Designing a minibinder against Tropheryma whipplei inorganic pyrophosphatase

The chemical problem at this site was how to cover exposed hydrophobic side chains while also accommodating the charges and backbone groups scattered among them. The target was inorganic pyrophosphatase from Tropheryma whipplei, and the site spanned its N-terminal segment, a short stretch of strand, nearby loops and its C-terminal helix. All structures and binding changes described here came from computational prediction, and none were measured in the lab.

Target sequence: MVRLRMQTLTAIVEIPRGSRSKYEIDKKTGRLFLDRVVSTAFGYPTNYGFIENTLALDGDPIDALILVQNQLFPGVALHIRPVGVLHMTDDGGEDDKVLCVALKDPYCDHINDLDDVPKHVLNQIEHFFQHYKDLEEGKWVKLGAWNGKDKAIEIITEGLSRFN

Starting binder, 81 residues: SDKEKLLALLKKLLKAIAEAEEKAKKDDEEAREILESIIEQLMNFELFGKEEAKEAAEFLISFMNPKVRRMFEKLMKKYLN

In silico complex, binder last:
Amino acid sequence: MVRLRMQTLTAIVEIPRGSRSKYEIDKKTGRLFLDRVVSTAFGYPTNYGFIENTLALDGDPIDALILVQNQLFPGVALHIRPVGVLHMTDDGGEDDKVLCVALKDPYCDHINDLDDVPKHVLNQIEHFFQHYKDLEEGKWVKLGAWNGKDKAIEIITEGLSRFN
Amino acid sequence: SDKEKLLALLKKLLKAIAEAEEKAKKDDEEAREILESIIEQLMNFELFGKEEAKEAAEFLISFMNPKVRRMFEKLMKKYLN
């Protein structure tokens, strides 16, 4: 009998909303490291981290943009639901970002798919990722399209399958 | 393989969730019937015991809008406690 441990989809925060400090959690030790301070004048537009138990094609977990009003501490885990995905490529390859909300946050109950996310929020996310490497030598970003919840679910389920 | 069977079930159930969300715009009872069928399929899946069915149901709530999630949680409480 196959015994798979399934759980409510969970993201781990690495970078608080507004931070210019790019924190990363070391997968082997669980320690929080400063990767670098990003060169932009603006910090991260959302709380940012990764979706547990997923494996993207680049060997890292799937990245998550987490829409919660308040800053969350690095290392915080929360239950999420996906509402969209931003496709992009950069100097390290394909780099999709799943846009999520907190699963049981009444403040976000009206956000069920990408079309429900205020356009200015999407624009801020786009502007940040378009430019956050501009002053970093040898680094670049090319933004792709946004896609909705169904595509985000597809990416997540493929990442879950790849991890397990 | 067992993994392939599980992934096929999950893909089927995620489509059913999308259908339940669409039906819930106009007809809560029709949406509820789809959600009951999802629970029935989890309970009857050959590779799951009771605990695995509960875990899979908890996983599926992450893919539901709040209205459908609340409906599903009530059904989980009724059938999977």

In the starting model, the binder's helix 1 lay against the target's C-terminal helix and N-terminal segment, helix 3 supplied two phenylalanines to the hydrophobic surface, and helix 4 met the charged loop residues. Each mutant was made from the running best, initially this design, and compared with it. Residues below belong to the binder unless identified as the target's.

The first mutant combined S62H, M64D and R69W, and predicted binding was greatly reduced. Ser62 in helix 3 had hydrogen bonded to the backbone of target Leu9, Arg69 in helix 4 had rested on target Leu103 and Lys104, and loop residue Met64 had only grazed the surface. Histidine may have been too large for serine's place, but the mutant could not be positioned reliably and no swap could be singled out.

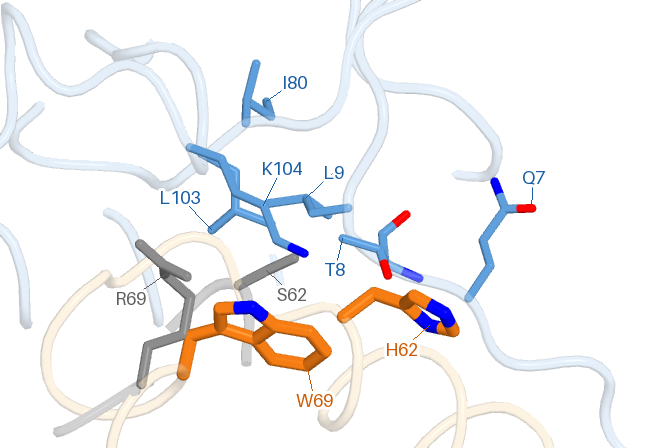
S62H and R69W overlaid on the earlier pose, with old side chains gray, new ones orange and target residues, including Leu9, Leu103 and Lys104, blue. Throughout, dashed lines are the polar contacts of just the one model drawn; a bond that most other predictions lack is treated as absent in the text.

With L14W, P66Q and R69W, predicted binding was sharply reduced. Trp14 in helix 1 kept leucine's contact with target Ile153 and also reached target Asp150. In helix 4, however, position 66 lost target Arg81 and position 69 lost target Leu103. Those losses may have outweighed anything the larger side chains added.

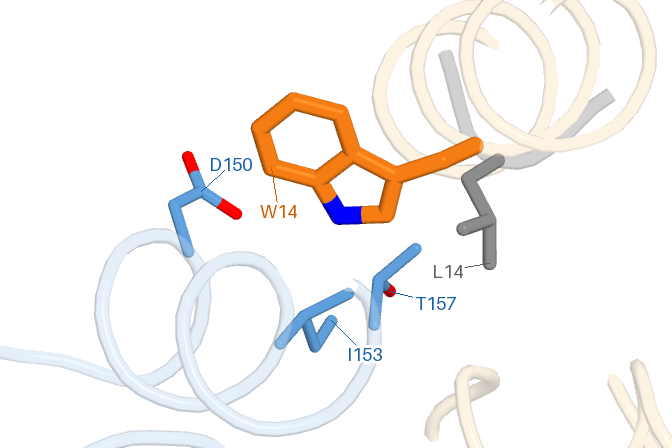
L14W beside target Asp150, Ile153 and Thr157.

E21K alone greatly reduced predicted binding. Glu21 in helix 1 had formed a salt bridge with target Lys149, and the mutant had no dependable bound structure. The likely reason was that an attractive pair had become two positive charges facing each other.

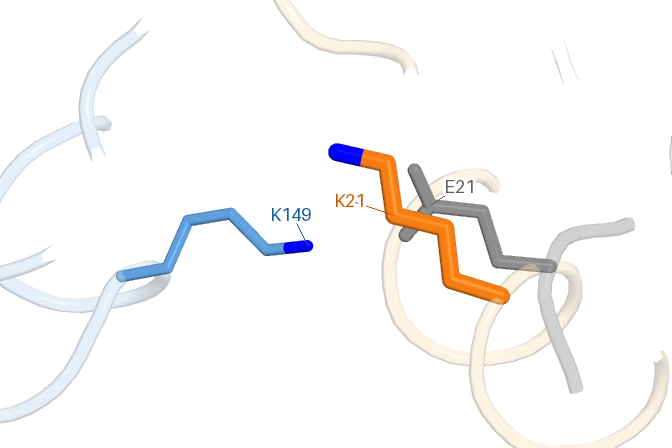
E21K and target Lys149.

E55D left predicted binding essentially unchanged, and the swap was not kept. Glu55 in helix 3 had only brushed target Leu4 and Met6. The shorter aspartate preserved the charge and settled against that methionine, with no evident benefit.

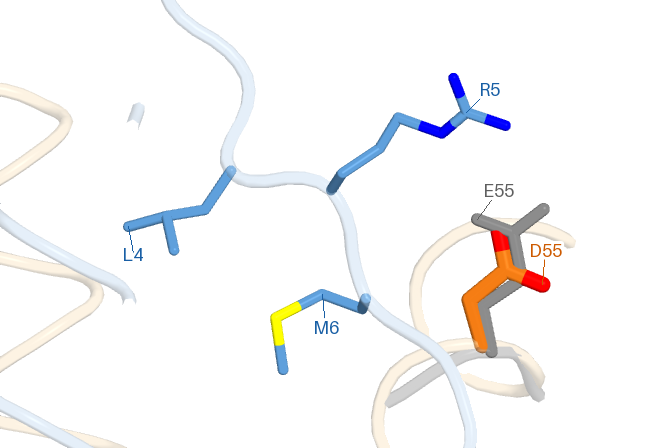
E55D near target Leu4, Arg5 and Met6.

For K3R, L7R and F59H, predicted binding was strongly reduced. Arg3 kept lysine's hydrogen bonds to the backbone of target Ser161 and Asn164, but positions 3 and 7 both stopped packing against that serine. In helix 3, His59 retained target Met6 and Gln7 and added a hydrogen bond to the latter's backbone, while losing target Leu160. Trading nonpolar packing for polar groups plausibly hurt, though the three effects could not be separated.

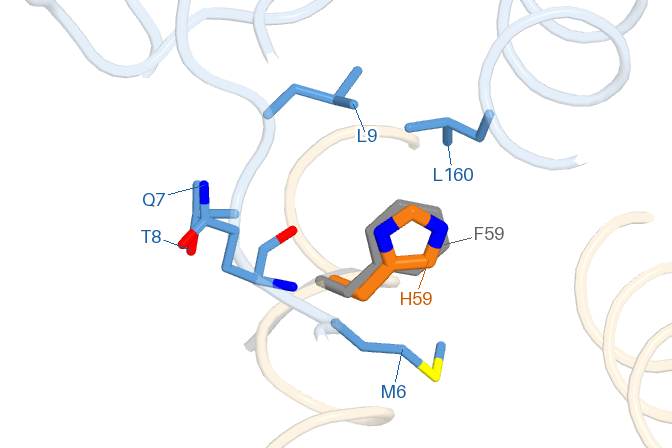
F59H among target Met6, Gln7, Leu9 and Leu160.

The next mutant carried K3H, E21W and M64W, and its predicted binding was greatly reduced. It gave no trustworthy pose from which to read new contacts. Tryptophan could not reproduce Glu21's salt bridge, which was one possible cause, alongside disturbance of Lys3's hydrogen bonds and extra bulk at position 64.

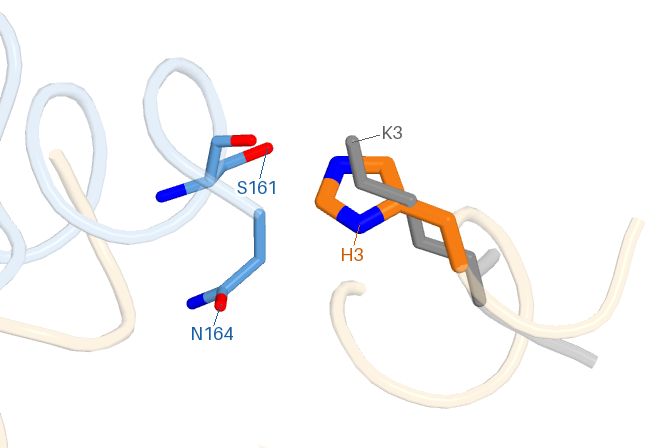
K3H overlaid on the earlier pose, near target Ser161 and Asn164.

F59L improved predicted binding and became the running best. Leucine kept phenylalanine's contacts with target Met6, Gln7 and Leu160 and added target Leu9. Next door, Glu58 gained a hydrogen bond to target Thr8, although Leu10 lost touch with target Met6. The smaller, branched side chain probably fitted this hydrophobic spot better than a flat ring did.

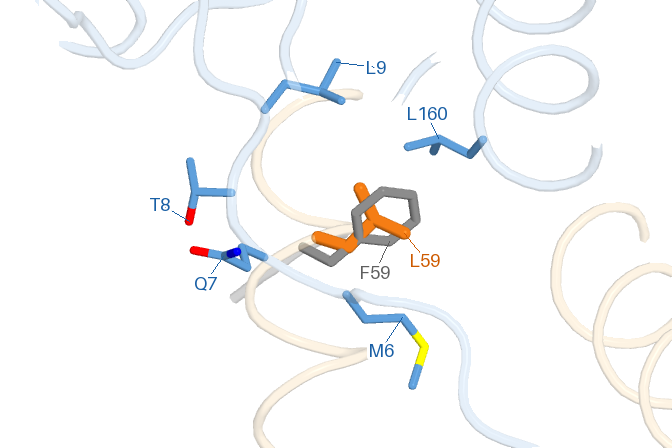
F59L among target Met6, Gln7, Thr8, Leu9 and Leu160.

When D2E was tried on that background, predicted binding was about unchanged. Asp2, at the tip of helix 1, had no persistent partner in the running best, whereas the longer glutamate reached target Met1. A contact between two chain ends was apparently worth little, and Asp2 stayed.

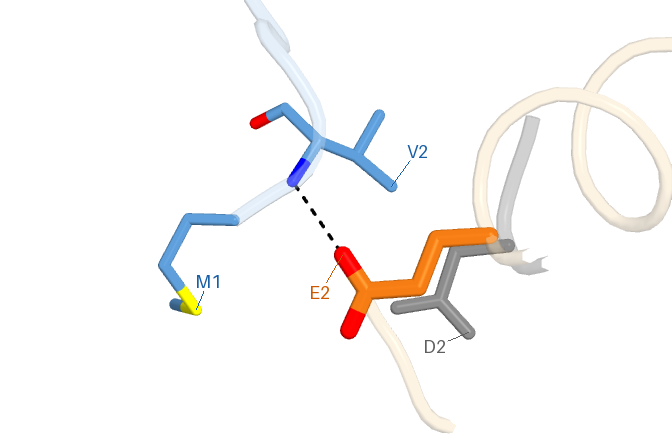
D2E beside target Met1 and Val2.

Together, D2S, A56M and S62K greatly reduced predicted binding, leaving the binder's placement uncertain. Asp2 had been free, but Ala56 had touched target Met6, and Ser62 had hydrogen bonded to the backbone of target Leu9 and Ile80. Two long side chains in place of small ones may have crowded helix 3 away from the surface.

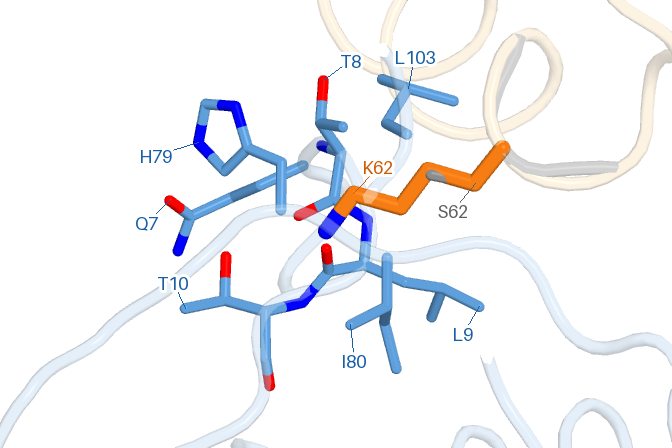
S62K overlaid on the earlier pose, with target residues including Leu9, Ile80 and Leu103.

F48K, L59Y and R70H gave a mutant with much reduced predicted binding. Loop residue Phe48 had covered target Met6, while Lys48 touched target Met1 instead. Tyr59 lost leucine's contacts with target Gln7 and Leu9, and His70 gave up arginine's salt bridge to target Asp109. New contacts from helix 1 to target Leu4 evidently did not make up for the combined losses.

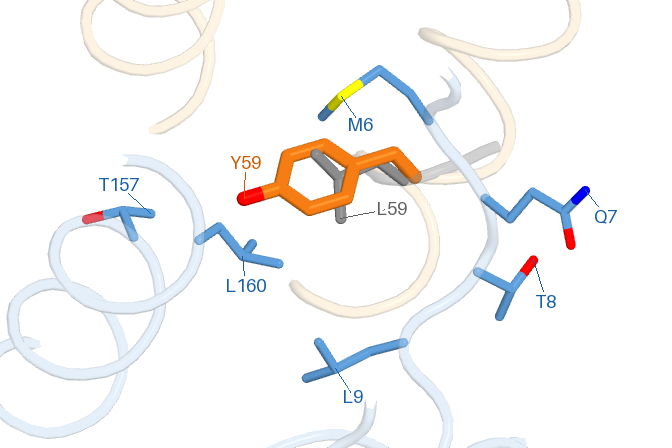
L59Y with target residues including Met6, Gln7, Leu9 and Leu160.

After K3V, I61Y and P66H, predicted binding was sharply reduced. Val3 lay against target Leu4 but could not make lysine's side-chain hydrogen bonds. Tyr61 kept target Leu103 and added target Lys104, while His66 exchanged packing on target Arg81 for a backbone hydrogen bond to target Asn112. Phe48 and Glu55 also came off target Met6, so the cost may have been spread across the interface.

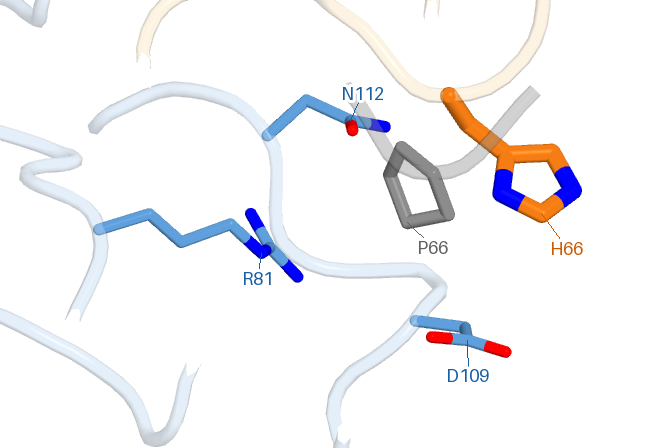
P66H near target Arg81, Asp109 and Asn112.

The combination of E21R, E58D and R69I greatly reduced predicted binding. Arg21 found a salt bridge with target Asp150 but sat close to the positive target Lys149, glutamate's former partner. Asp58 lost the hydrogen bonds to target Thr8, and Ile69 scarcely reached target Leu103 and no longer met target Lys104. Both repulsion and shortened reach could have contributed.

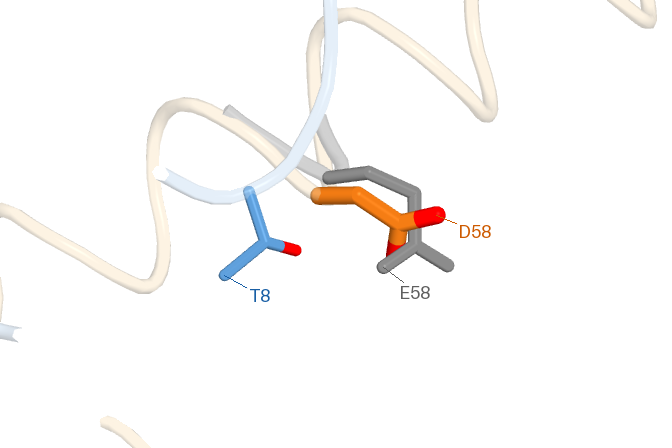
E58D and target Thr8.

With F63M alone, predicted binding was greatly reduced. Phe63 in helix 3 had nestled among target Leu9, Pro82, Ile153 and Ile156, with its backbone hydrogen bonded to target Lys149. No reliable complex emerged with methionine. Hydrophobic character alone was apparently insufficient, and the broad, rigid ring was probably needed to fill this space.

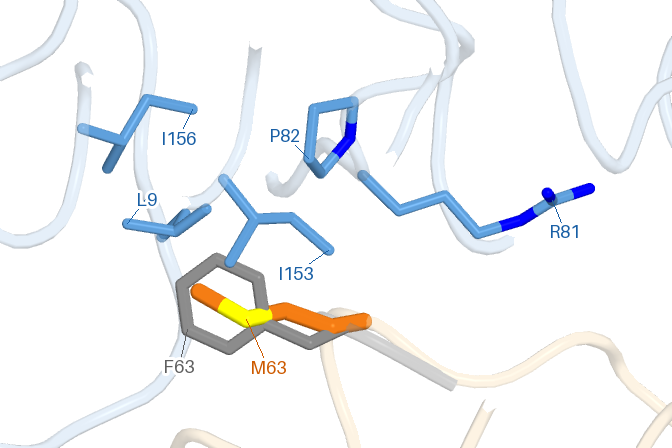
F63M among target Leu9, Arg81, Pro82, Ile153 and Ile156.

P66R reduced predicted binding. Arginine formed a salt bridge with target Asp109, but proline's packing against target Arg81 disappeared, as did the contact between Asn65 and target Asn112. Proline often suits the start of a helix, and its compact shape at the start of helix 4 may have mattered more than an added charge pair.

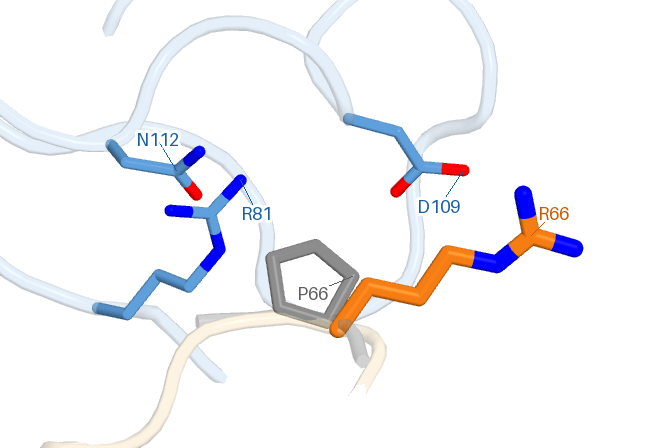
P66R beside target Arg81, Asp109 and Asn112.

Tried by itself, E21R strongly reduced predicted binding. The bound arrangement was too uncertain to interpret, but arginine could not replace glutamate as a partner for target Lys149. The result matched E21K and supported the inference that this position called for a negative charge.

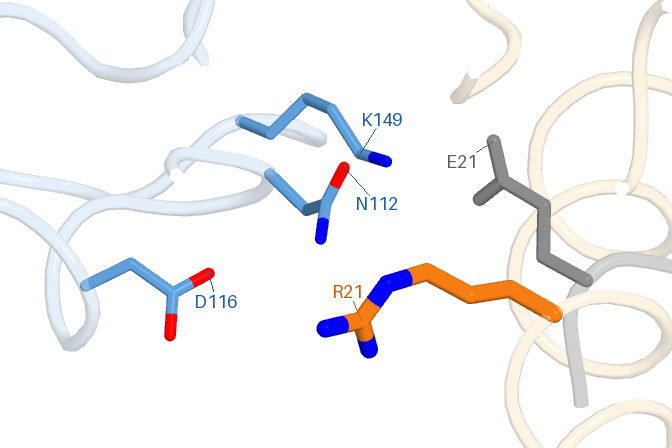
E21R near target Asn112, Asp116 and Lys149.

With K5R, L6E and K23A, all in helix 1, predicted binding was improved, and the three swaps joined F59L in the running best. Leu6 had rested on target Leu4 and Met6. Glu6 still touched target Leu4, hydrogen bonded to its backbone and formed a salt bridge with target Arg3. Lys3 and Leu7 also gained contact with target Leu4, while Ala56 left target Met6. Positions 5 and 23 had no lasting target contacts before or after, making L6E the most visible explanation, although it was never tested alone.

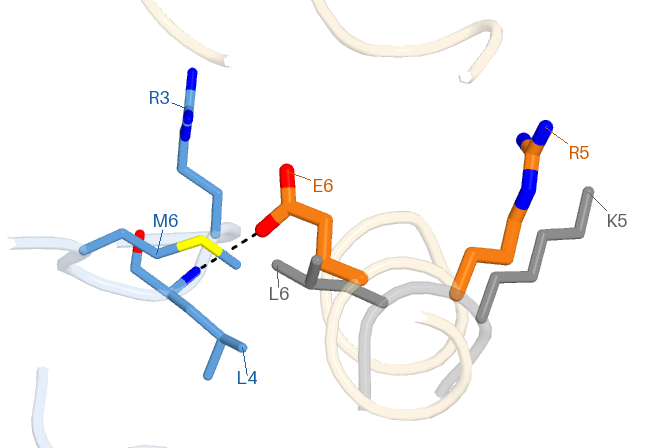
L6E and K5R with target Arg3, Leu4 and Met6.

L14I, L35G and E55R improved predicted binding, and all were carried forward. Ile14 touched target Ile153 as leucine had, and position 35 in helix 2 remained out of contact. Arg55 kept the packing on target Met6 but lost glutamate's salt bridge to target Arg3. That arginine gained a contact from Asp2 and a backbone hydrogen bond from Leu47, while other contacts, including Glu58's backbone bond to target Thr8, were lost. These mixed changes did not clearly explain the gain.

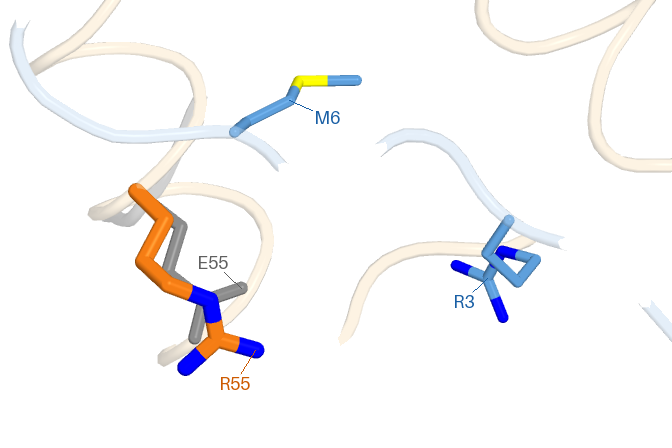
E55R beside target Arg3 and Met6.

A mutant with E58S, L59M and E73K had greatly reduced predicted binding. Ser58 restored the backbone hydrogen bond to target Thr8, and Met59 added target Gln7 to leucine's contacts. However, Lys73 in helix 4 lost glutamate's salt bridge to target Lys104, Arg69 shifted from that lysine toward the like-charged target Arg81, and Phe63 lost target Ile156. The charge reversal was a plausible cause, but it was not isolated.

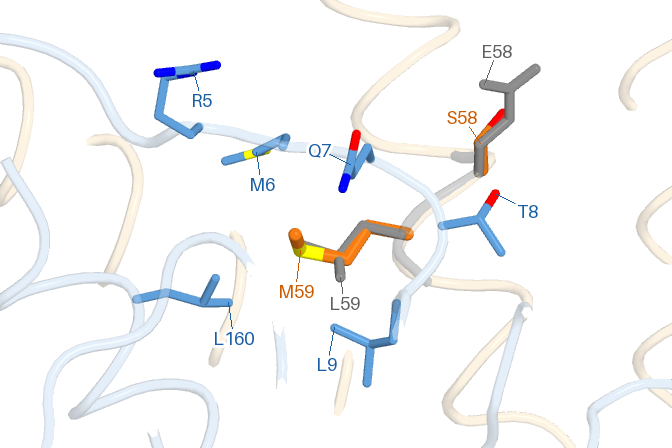
L59M and E58S with target residues including Met6, Gln7, Thr8 and Leu160.

The best design overall therefore carried K5R, L6E, L14I, K23A, L35G, E55R and F59L, and its predicted binding was greatly improved over the start.

Final binder: SDKERELALLKKLIKAIAEAEEAAKKDDEEAREIGESIIEQLMNFELFGKEEAKRAAELLISFMNPKVRRMFEKLMKKYLN

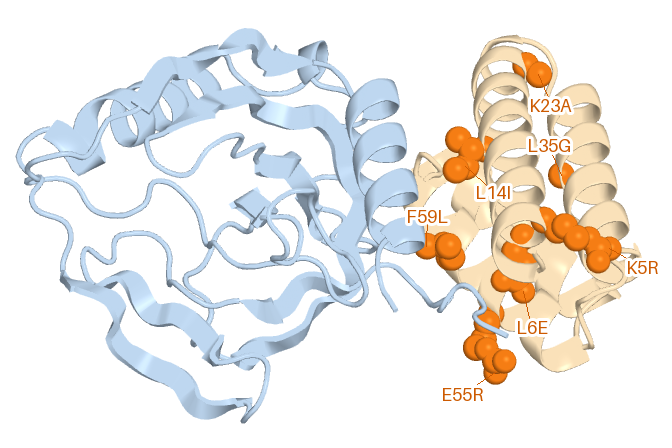
The whole final complex, with the target pale blue, the binder pale orange and side chains that differ from the start as orange spheres.

For this target, the predictions favored a hydrophobic center with carefully matched shapes: an aromatic ring at binder position 63 against target Pro82, Ile153 and Ile156, and leucine over phenylalanine at 59 against target Met6 and Leu160. Ile14, Phe48 and Ile61 extended that packing. Close by, they favored compact residues, with Pro66 against target Arg81 and Ser62 bonding to the target backbone, though the evidence for serine came only from combined swaps.

Around that center, the predictions favored complementary charges, most clearly Glu21 opposite target Lys149. Less direct evidence supported Glu6 with target Arg3, Arg70 with target Asp109 and Glu73 with target Lys104, along with a hydrogen bond donor at position 3 and the long Arg69 lying over target Leu103. By these predictions, the things to avoid were a positive charge at 21, loss of the ring at 63 or the proline at 66, and probably bulk at 62. An added contact seldom paid for disturbing one that already fitted.